The target was the major tropism determinant N-terminal domain-containing protein from a marine sediment metagenome.

Target sequence: MKTISIRTGGTREGYKELAAGSGISIVENPTDVTISATGGGGGADIKSGNVSIVDGGNSAVTFATAFATTPNAVACFSDNKAAVDVIEIGGISTTGFTIYIKKGHGGQPHTHSVDWIATNAGDP

Starting nanobody, numbered sequentially rather than by an antibody scheme: QVQLQESGGGLVQAGGSLRLSCAASGNTSGINFMGWYRQAPGKEREFVAGILNGNLNFADSVKGRFTISRDNAKNTVYLQMNSLKPEDTAVYYCAAHDGSTDEWYWGQGTQVTVSS

Structure prediction before any mutation:
Amino acid sequence: MKTISIRTGGTREGYKELAAGSGISIVENPTDVTISATGGGGGADIKSGNVSIVDGGNSAVTFATAFATTPNAVACFSDNKAAVDVIEIGGISTTGFTIYIKKGHGGQPHTHSVDWIATNAGDP
Amino acid sequence: QVQLQESGGGLVQAGGSLRLSCAASGNTSGINFMGWYRQAPGKEREFVAGILNGNLNFADSVKGRFTISRDNAKNTVYLQMNSLKPEDTAVYYCAAHDGSTDEWYWGQGTQVTVSS
């Protein structure tokens, strides 16, 4: 049983049991208690990265550690190319997703740097 | 200046395989992309597959059937084309991009013909 001492305005009011809420890990050690956020184990997680994609192509993003639940993802060009190319994403799963660039012009190809963010912390 | 030399094209039956090679020579120090485009009669040139800053890129139409690799020591990119379809018939062009100068270089093209 893990307990803490309760004070209100400097007055001790007794003991309460320490209980882990969703997304919290409580580990009892010999001399202290470690309280951690677990991220993907019962709470929200966020992953992000950068990929390089040529227009007309696609690239897979594979998460180094899978999400516990299927995330939402967004991607955006991170370089300022004067281009009419379009980013699309698809195939979102707990292990990854795919970024597509559709060519919007007839000239020489463009190379793009693309930032992405994925999270399972949806807005309620 | 960068020169690109393609090889490996030819005639193959549907379901067959071909391997294309493209060697880059000249001032290659700024090259950040090497890959392949193709052009079928009456169509615009389209992206096939490439390596940009070490990241593999594919067109949807070839994903799962084509693979791409690079031999950095030889400045050579390889396109392995498997499960070929008549729709893959085109002239295949090697392309390279110098990321520092924003210049694109193109090979002369090699014909790939897939018979049904």
């Amino acid at each position: 049983m893990k307990t803490i001492s309760i004070r209100t305005g400097g007055t001790r009011e007794g003991y309460k049991e320490l209980a882990a809420g969703s997304g919290i890990s409580i580990v009892e050690n010999p001399t202290d208690v470690t309280i951690s956020a677990t991220g993907g184990g019962g709470g929200a997680d966020i992953k992000s990265g950068n990929v390089s994609i040529v227009d007309g192509g696609n690239s897979a993003v594979t998460f180094a550690t899978a999400f516990a639940t299927t995330p939402n993802a967004v991607a955006c060009f991170s370089d300022n190319k004067a281009a009419v190319d379009v980013i699309e994403i698809g195939g979102i799963s707990t292990t990854g997703f795919t970024i597509y660039i559709k060519k919007g012009h007839g000239g020489q190809p463009h190379t793009h740097s693309v930032d992405w963010i994925a999270t399972n912390a949806g807005d309620p | 200046q960068v020169q690109l030399q393609e090889s490996g094209g030819g005639l193959v039956q549907a379901g067959g395989s071909l391997r294309l090679s493209c060697a880059a020579s000249g001032n290659t120090s700024g090259i950040n992309f090497m890959g392949w485009y193709r052009q079928a009669p009456g169509k615009e040139r389209e992206f096939v597959a490439g390596i940009l800053n070490g990241n593999l890129n594919f067109a949807d139409s070839v994903k799962g059937r084509f693979t791409i690799s690079r031999d950095n020591a030889k400045n050579t990119v390889y396109l392995q084309m498997n499960s070929l379809k008549p729709e893959d018939t085109a002239v295949y062009y090697c392309a390279a991009h110098d990321g520092s100068t924003d210049e694109w270089y193109w090979g002369q093209g090699t014909q790939v013909t897939v018979s049904s």

All structures were computed, and each effect came from comparing predicted interfaces rather than from measurement.

## Ile31→Leu and Glu103→Gln

The first variant combined Ile31→Leu in the binder's CDR1 with Glu103→Gln in CDR3. Neither original residue made steady contact with the target. Predicted affinity stayed about the same, and the starting sequence remained the working design. The new side chains also stayed clear of the target, which probably explained why a change of shape and a lost charge mattered so little.

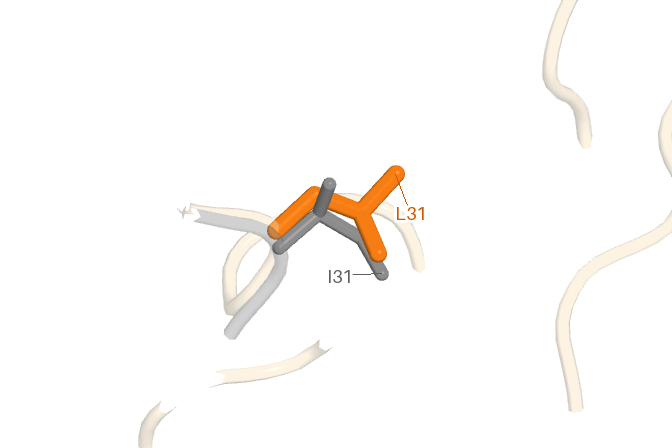
Ile31→Leu, with no target residue near enough to draw; close-ups show old side chains in gray, new ones in orange and target residues in blue. These views use one predicted model apiece and draw its polar contacts as dashes; only those that persist from model to model count as bonds in the text.

## Asn55→Ser and Leu56→Arg

In CDR2, Asn55 hydrogen-bonded to the target's Ser59 and the backbone of its Ser52, while Leu56 grazed target Asn58 and Ser59. The binder with Asn55→Ser and Leu56→Arg was predicted to be weaker than the working design and was set aside. Serine only brushed target Val51 and Ser52, and arginine remained as peripheral as leucine. The lost hydrogen bonds were a plausible cause, although the two replacements were not separated.

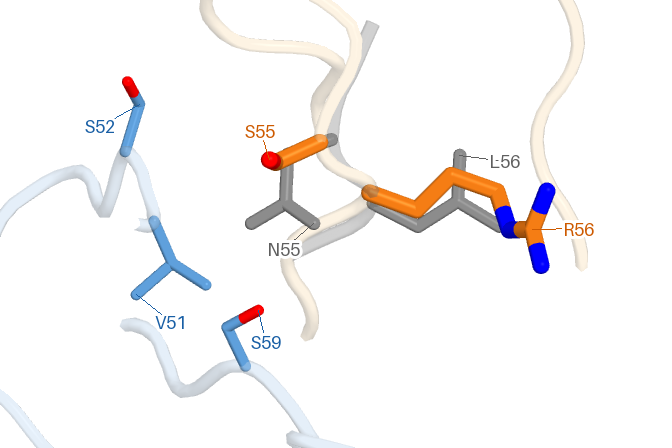
Asn55→Ser and Leu56→Arg near target Val51, Ser52 and Ser59.

## Leu52→Val and Trp104→Phe

Leu52→Val shortened a CDR2 side chain that rested against target Ser52, Ile53 and Thr111. Trp104→Phe reduced a CDR3 ring that covered target Gln108, Pro109 and Thr111 and hydrogen-bonded to the Pro109 backbone. The pair was a large downgrade to predicted binding and was dropped.

Valine kept leucine's partners, but phenylalanine, lacking the indole NH, lost the hydrogen bond and also left Thr111. New contacts with that threonine from binder Asn32, Phe33 and His97 apparently did not compensate.

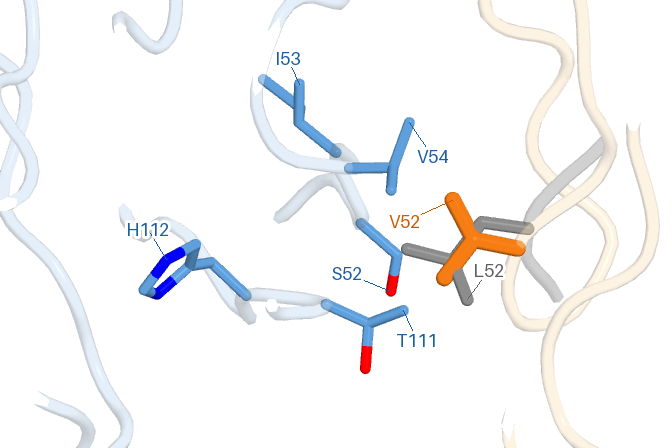
Leu52→Val beside target Ser52, Ile53, Val54, Thr111 and His112.

## Ala59→Val

Ala59→Val enlarged a CDR2 residue that lay just within reach of target Gly56 and Asn58. Predicted affinity was essentially unchanged, so alanine stayed. Valine made the same glancing contacts, suggesting that its extra methyl groups found little surface to bury.

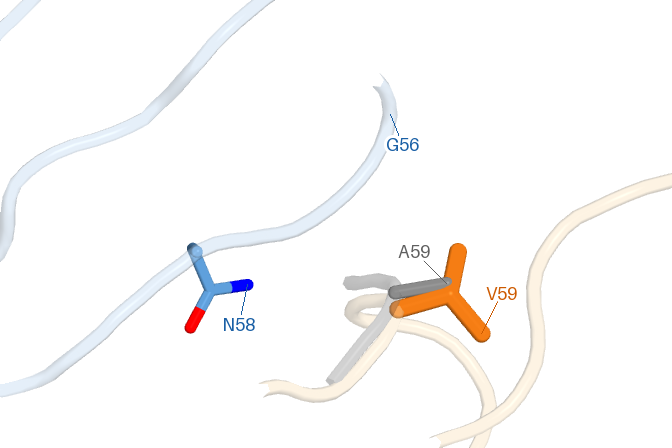
Ala59→Val near target Gly56 and Asn58.

## Asn32→Asp and Phe58→Gly

Asn32→Asp altered a CDR1 residue with no steady target contact. Phe58→Gly removed the ring from a CDR2 residue whose backbone hydrogen-bonded to target Asn58. This binder was predicted to be stronger and became the working design.

Glycine kept the hydrogen bonds, which required no side chain on the binder. Asp32 made no steady contact, and binder Lys63 lost its bond to target Asn58. The contacts did not explain the gain, and neither replacement could be credited alone.

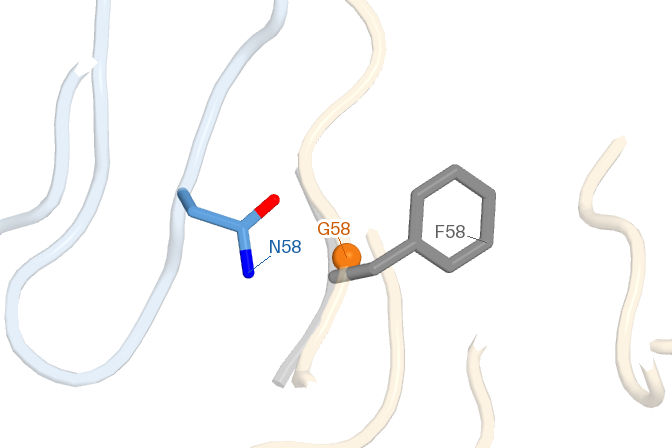
Phe58→Gly beside target Asn58.

## Leu56→Ile and Asn57→Gly

The next variant paired Leu56→Ile, at the edge of the interface, with Asn57→Gly. Binder Asn57 hydrogen-bonded to the backbone of target Ser52 and Val54 and lay against Ile53 and Val54. In the prediction this was a severe downgrade to binding, and it was discarded. Neither new residue held a steady contact, and binder Asn53 and Asn55 lost their hydrogen bonds too. Removing the Asn57 amide may have loosened the whole loop, though isoleucine could have contributed.

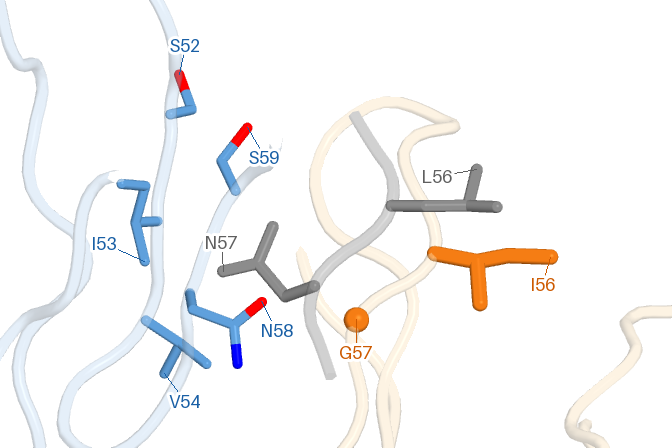
Asn57→Gly and Leu56→Ile near target Ser52, Ile53, Val54, Asn58 and Ser59.

## Asn55→Tyr

Asn55→Tyr put an aromatic ring in place of the amide that bonded to target Ser59 and the Ser52 backbone. Predicted affinity rose, and the replacement was carried forward. Tyrosine gave up both bonds but reached the backbone of target Asn50 with a new one and lay along Val51 and Ser52. A long side chain that covered the strand while still offering a polar tip seemed to suit this position, whereas the short serine had scarcely reached it.

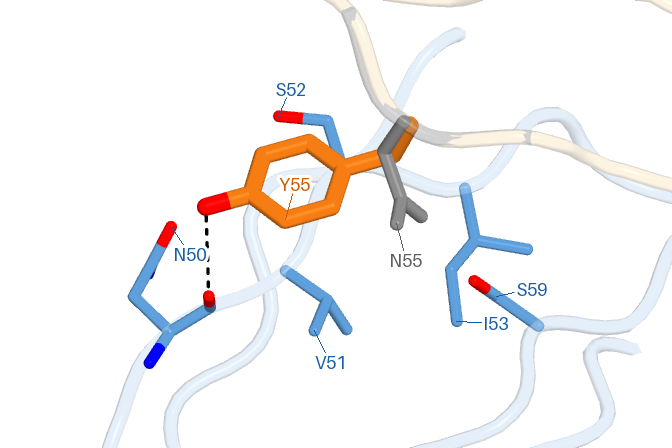
Asn55→Tyr along target Asn50, Val51, Ser52, Ile53 and Ser59.

## Leu52→Val and Gly58→Phe

Leu52→Val again shortened the side chain facing target Ser52, Ile53 and Thr111, while Gly58→Phe restored the ring at the backbone pairing with target Asn58. The resulting binder was modelled as weaker, and the working design stood.

Valine added target Val54 to its partners, and phenylalanine kept the backbone bonds. Binder Asp60 gained a salt bridge to target Lys102, and binder Lys63 regained its bond to target Asn58. These added contacts left the decline unexplained, and either replacement could have caused it.

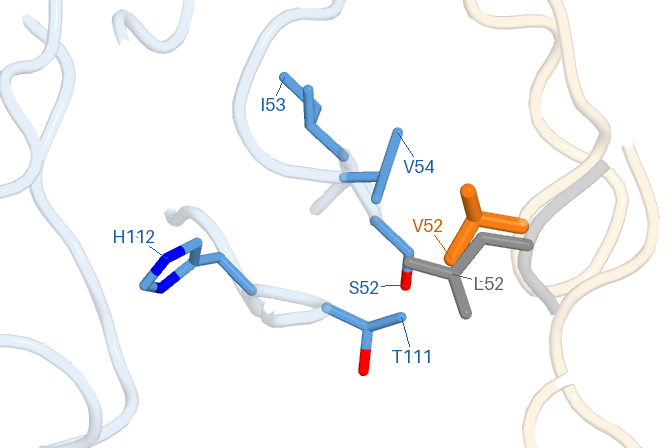
Leu52→Val among target Ser52, Ile53, Val54, Thr111 and His112.

## His97→Ser and Trp104→Asp

His97→Ser and Trp104→Asp exchanged two CDR3 rings for small polar groups. Histidine had leaned on target Thr111, and tryptophan had spanned Gln108, Pro109 and Thr111. The change amounted to a major downgrade in predicted binding and was not kept. The variant could not be placed reliably on the target, so its contacts were unknown. Losing both rings probably removed much of the cover over this patch, and a carboxylate would be a poor partner for proline.

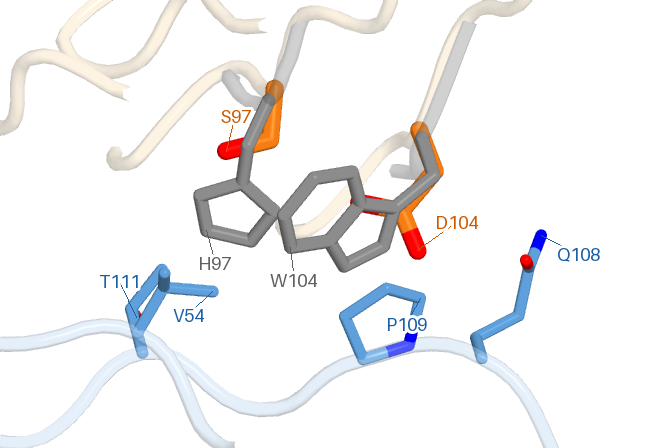
Trp104→Asp and His97→Ser, overlaid on the earlier design's pose, with target Val54, Gln108, Pro109 and Thr111.

## Ala59→Val revisited

Ala59→Val was tried again, now alongside Asp32, Tyr55 and Gly58. The alanine still only skimmed target Gly56 and Asn58. Predicted affinity went up, and valine joined the working design.

Valine added a faint contact with target Gly57. Elsewhere, binder Asp60 gained a hydrogen bond to target Tyr100, and binder Trp104 reached target Val54. The benefit may therefore have come from a small shift in how the nanobody sat. A replacement that was neutral in one background had helped in another.

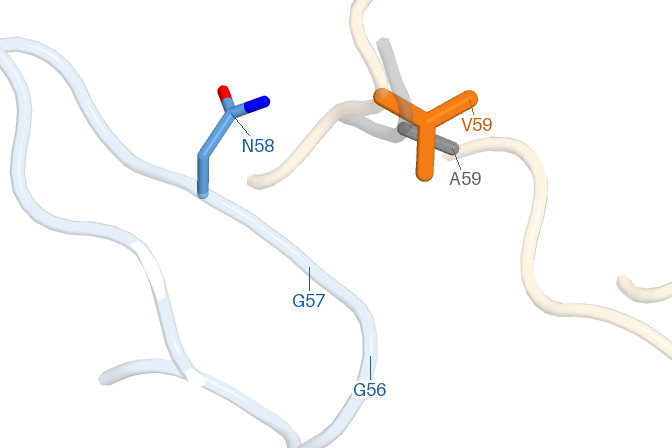
Ala59→Val near target Gly56, Gly57 and Asn58.

## Trp104→Ile

Trp104→Ile replaced the indole that now touched target Val54, Gln108, Pro109 and Thr111 and bonded to the Pro109 backbone. The isoleucine binder was predicted to be far weaker and was rejected. It retained only Gln108 and Pro109, and binder Trp106 traded its hydrogen bond to target Gln108 for simple packing. Hydrophobicity alone appeared insufficient: like phenylalanine and aspartate, isoleucine lacked both the breadth of the indole and its hydrogen-bond donor.

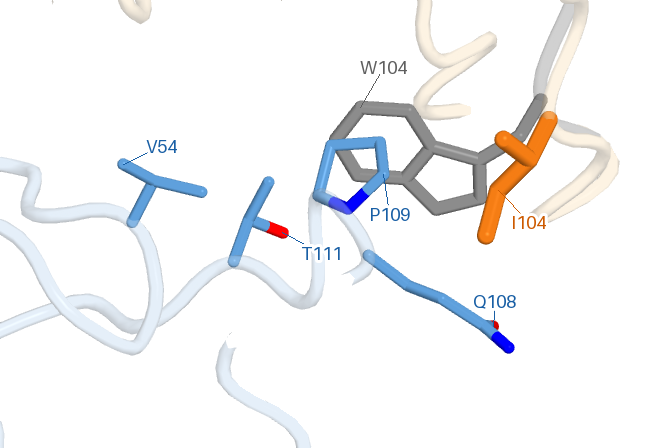
Trp104→Ile facing target Val54, Gln108, Pro109 and Thr111.

## Leu52→Gly

Leu52→Gly removed the side chain lying against target Ser52, Ile53 and Thr111. It proved a steep downgrade to computed binding, and leucine was retained. No dependable complex emerged. Leucine had bridged two separate stretches of the target chain, and glycine presumably left that space empty while making CDR2 more flexible.

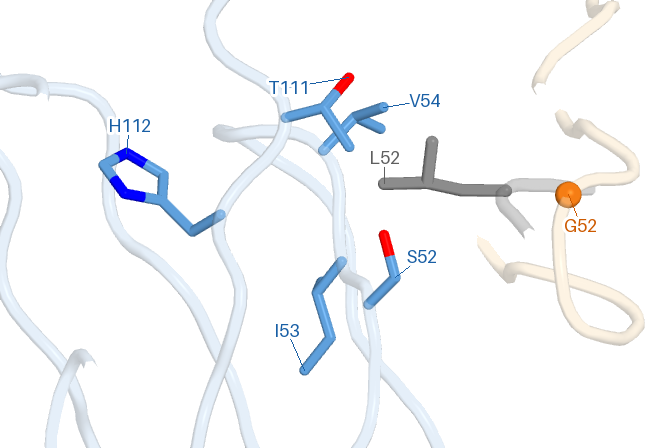
Leu52→Gly beside target Ser52, Ile53, Val54, Thr111 and His112.

## Phe33→Tyr

Phe33→Tyr added a hydroxyl to the CDR1 ring resting on target Val54. Predicted affinity fell, so phenylalanine stayed. Tyrosine still touched Val54, but binder Trp104 no longer did. The hydroxyl may have crowded a closely fitted nonpolar cluster without finding a hydrogen-bond partner on the target.

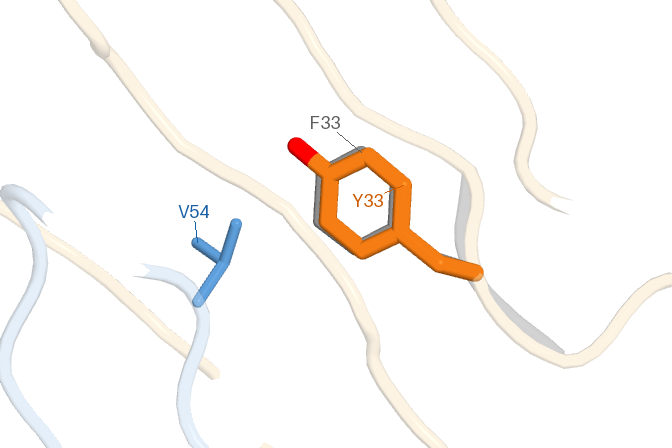
Phe33→Tyr against target Val54.

## Leu52→Pro

Leu52→Pro offered a compact nonpolar ring where leucine met target Ser52, Ile53 and Thr111. This binder was expected to be much weaker than the working design and was not adopted. Its position on the target was uncertain. Proline has less reach than leucine and no backbone NH, so it may have both underfilled the site and distorted CDR2.

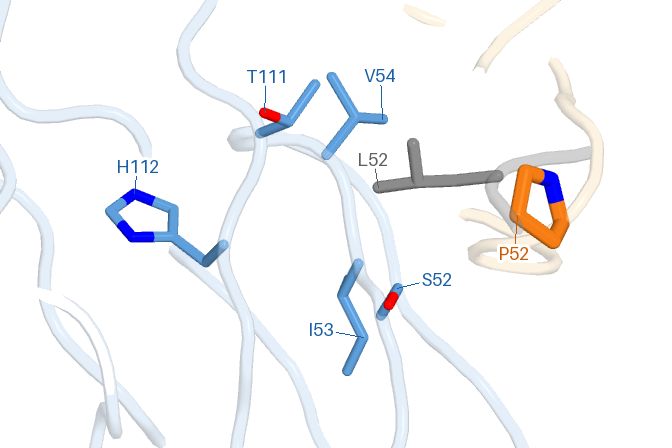
Leu52→Pro, overlaid on the earlier design's pose, with target Ser52, Ile53, Val54, Thr111 and His112.

## Val59→Asn

Val59→Asn put a polar group where the binder lightly touched target Gly56, Gly57 and Asn58. The replacement was roughly neutral for predicted binding, and the working design kept valine. Asparagine still grazed Gly56 and Asn58. This tolerance suggested that the earlier gain over alanine had not depended on a specifically hydrophobic contact.

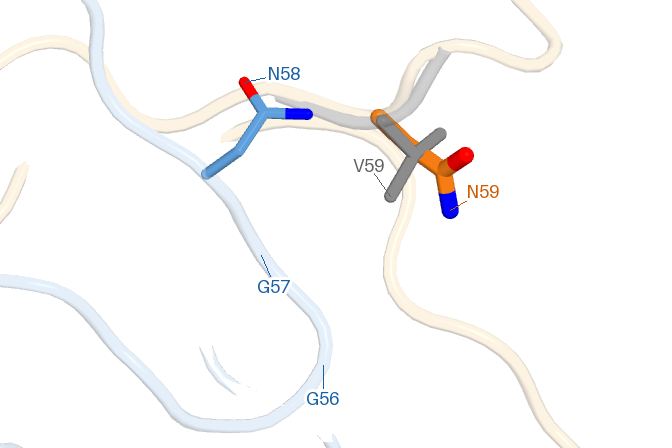
Val59→Asn near target Gly56, Gly57 and Asn58.

## Asn57→Asp

Asn57→Asp preserved the size of the binder residue that bonded to the backbone of target Ser52 and Val54, but turned its amide into a carboxylate. Predicted affinity dropped sharply, and asparagine was kept. No reliable binding arrangement was found. An amide can both donate and accept hydrogen bonds along an exposed strand edge. Aspartate, like glycine before it, had no side-chain donor, and it would also have brought a charge close to backbone carbonyls.

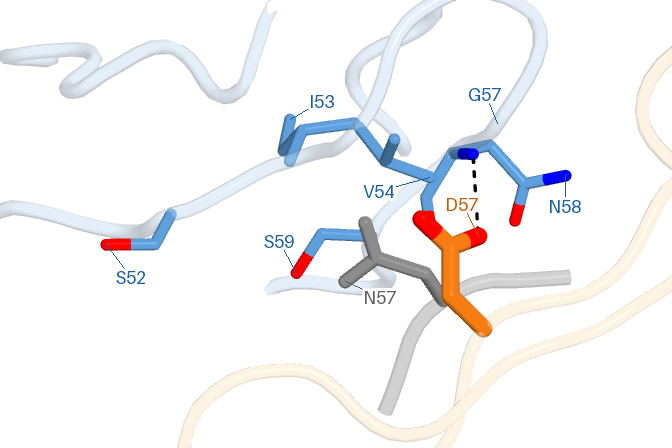
Asn57→Asp near target Ser52, Ile53, Val54, Gly57, Asn58 and Ser59.

## Leu52→Arg

Leu52→Arg introduced a long, charged side chain at the contact with target Ser52, Ile53 and Thr111. The arginine binder was computed to be far weaker and was set aside. It could not be positioned with confidence. None of leucine's partners was acidic, so the guanidinium probably had little to offset the cost of burial.

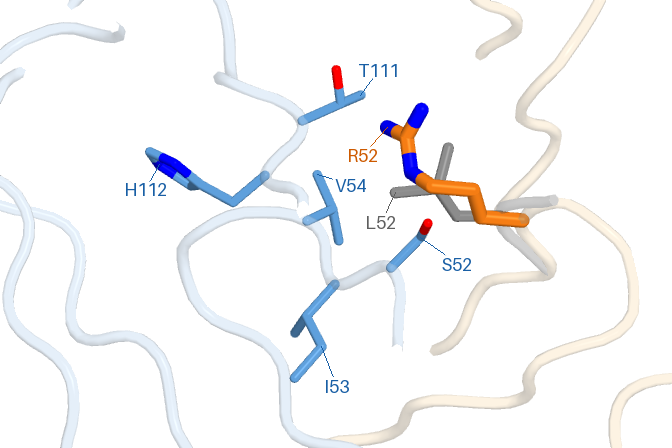
Leu52→Arg, overlaid on the earlier design's pose, with target Ser52, Ile53, Val54, Thr111 and His112.

## Leu52→Tyr and Gly58→Leu

Leu52→Tyr placed a bulky ring opposite target Ser52, Ile53 and Thr111, and Gly58→Leu added a side chain at the backbone pairing with target Asn58. Together they were a large downgrade to predicted binding, leaving the working design unchanged. The model gave no trustworthy complex. Tyrosine may have overfilled a space suited to leucine, but its effect could not be separated from that of Gly58→Leu.

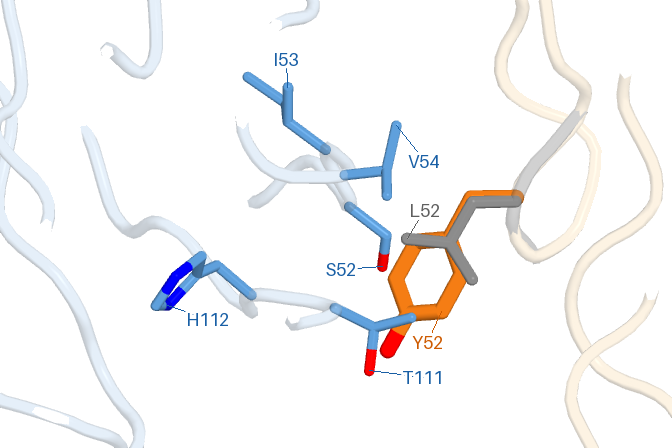
Leu52→Tyr, overlaid on the earlier design's pose, with target Ser52, Ile53, Val54, Thr111 and His112.

## What the predictions favored

The best design carried Asn32→Asp, Asn55→Tyr, Phe58→Gly and Ala59→Val. It was predicted to bind far better than the starting nanobody, with a confidently modelled interface.

Final sequence: QVQLQESGGGLVQAGGSLRLSCAASGNTSGIDFMGWYRQAPGKEREFVAGILNGYLNGVDSVKGRFTISRDNAKNTVYLQMNSLKPEDTAVYYCAAHDGSTDEWYWGQGTQVTVSS

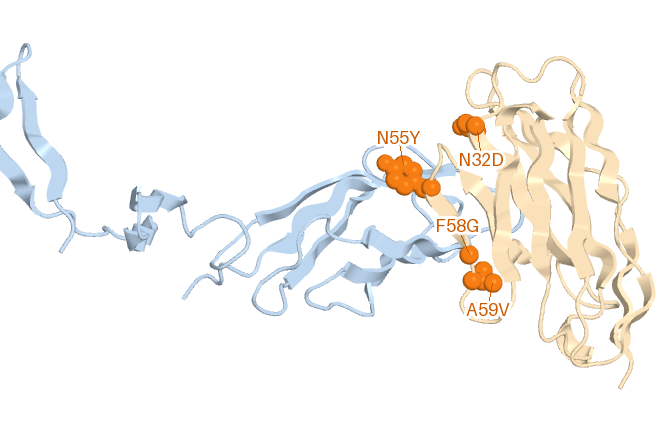
The final complex, with the target in pale blue, the binder in pale orange and side chains that differ from the start as orange spheres.

Along the target's strands from Asn50 to Ser59, the predictions favored a close-fitting CDR2. Binder position 52 called for a medium-sized aliphatic side chain, leucine, and position 57 for a neutral amide to pair with the target backbone. Tyrosine at 55 extended the interface to target Asn50. Position 58 bonded through its backbone, with glycine preferred in the combinations tested, while 59 accepted valine or asparagine.

Around target Val54 and Gln108 to Thr111, the predictions favored aromatic cover, particularly binder Phe33 and Trp104 with its indole donor. Binder Tyr37, Phe47, Asn53, Asp60, His97 and Trp106 also made contacts but were never varied alone. The changes to avoid were shrinking Trp104, removing or charging the Asn57 amide, adding a hydroxyl to Phe33, and replacing Leu52 with glycine, proline or arginine, and possibly valine or tyrosine.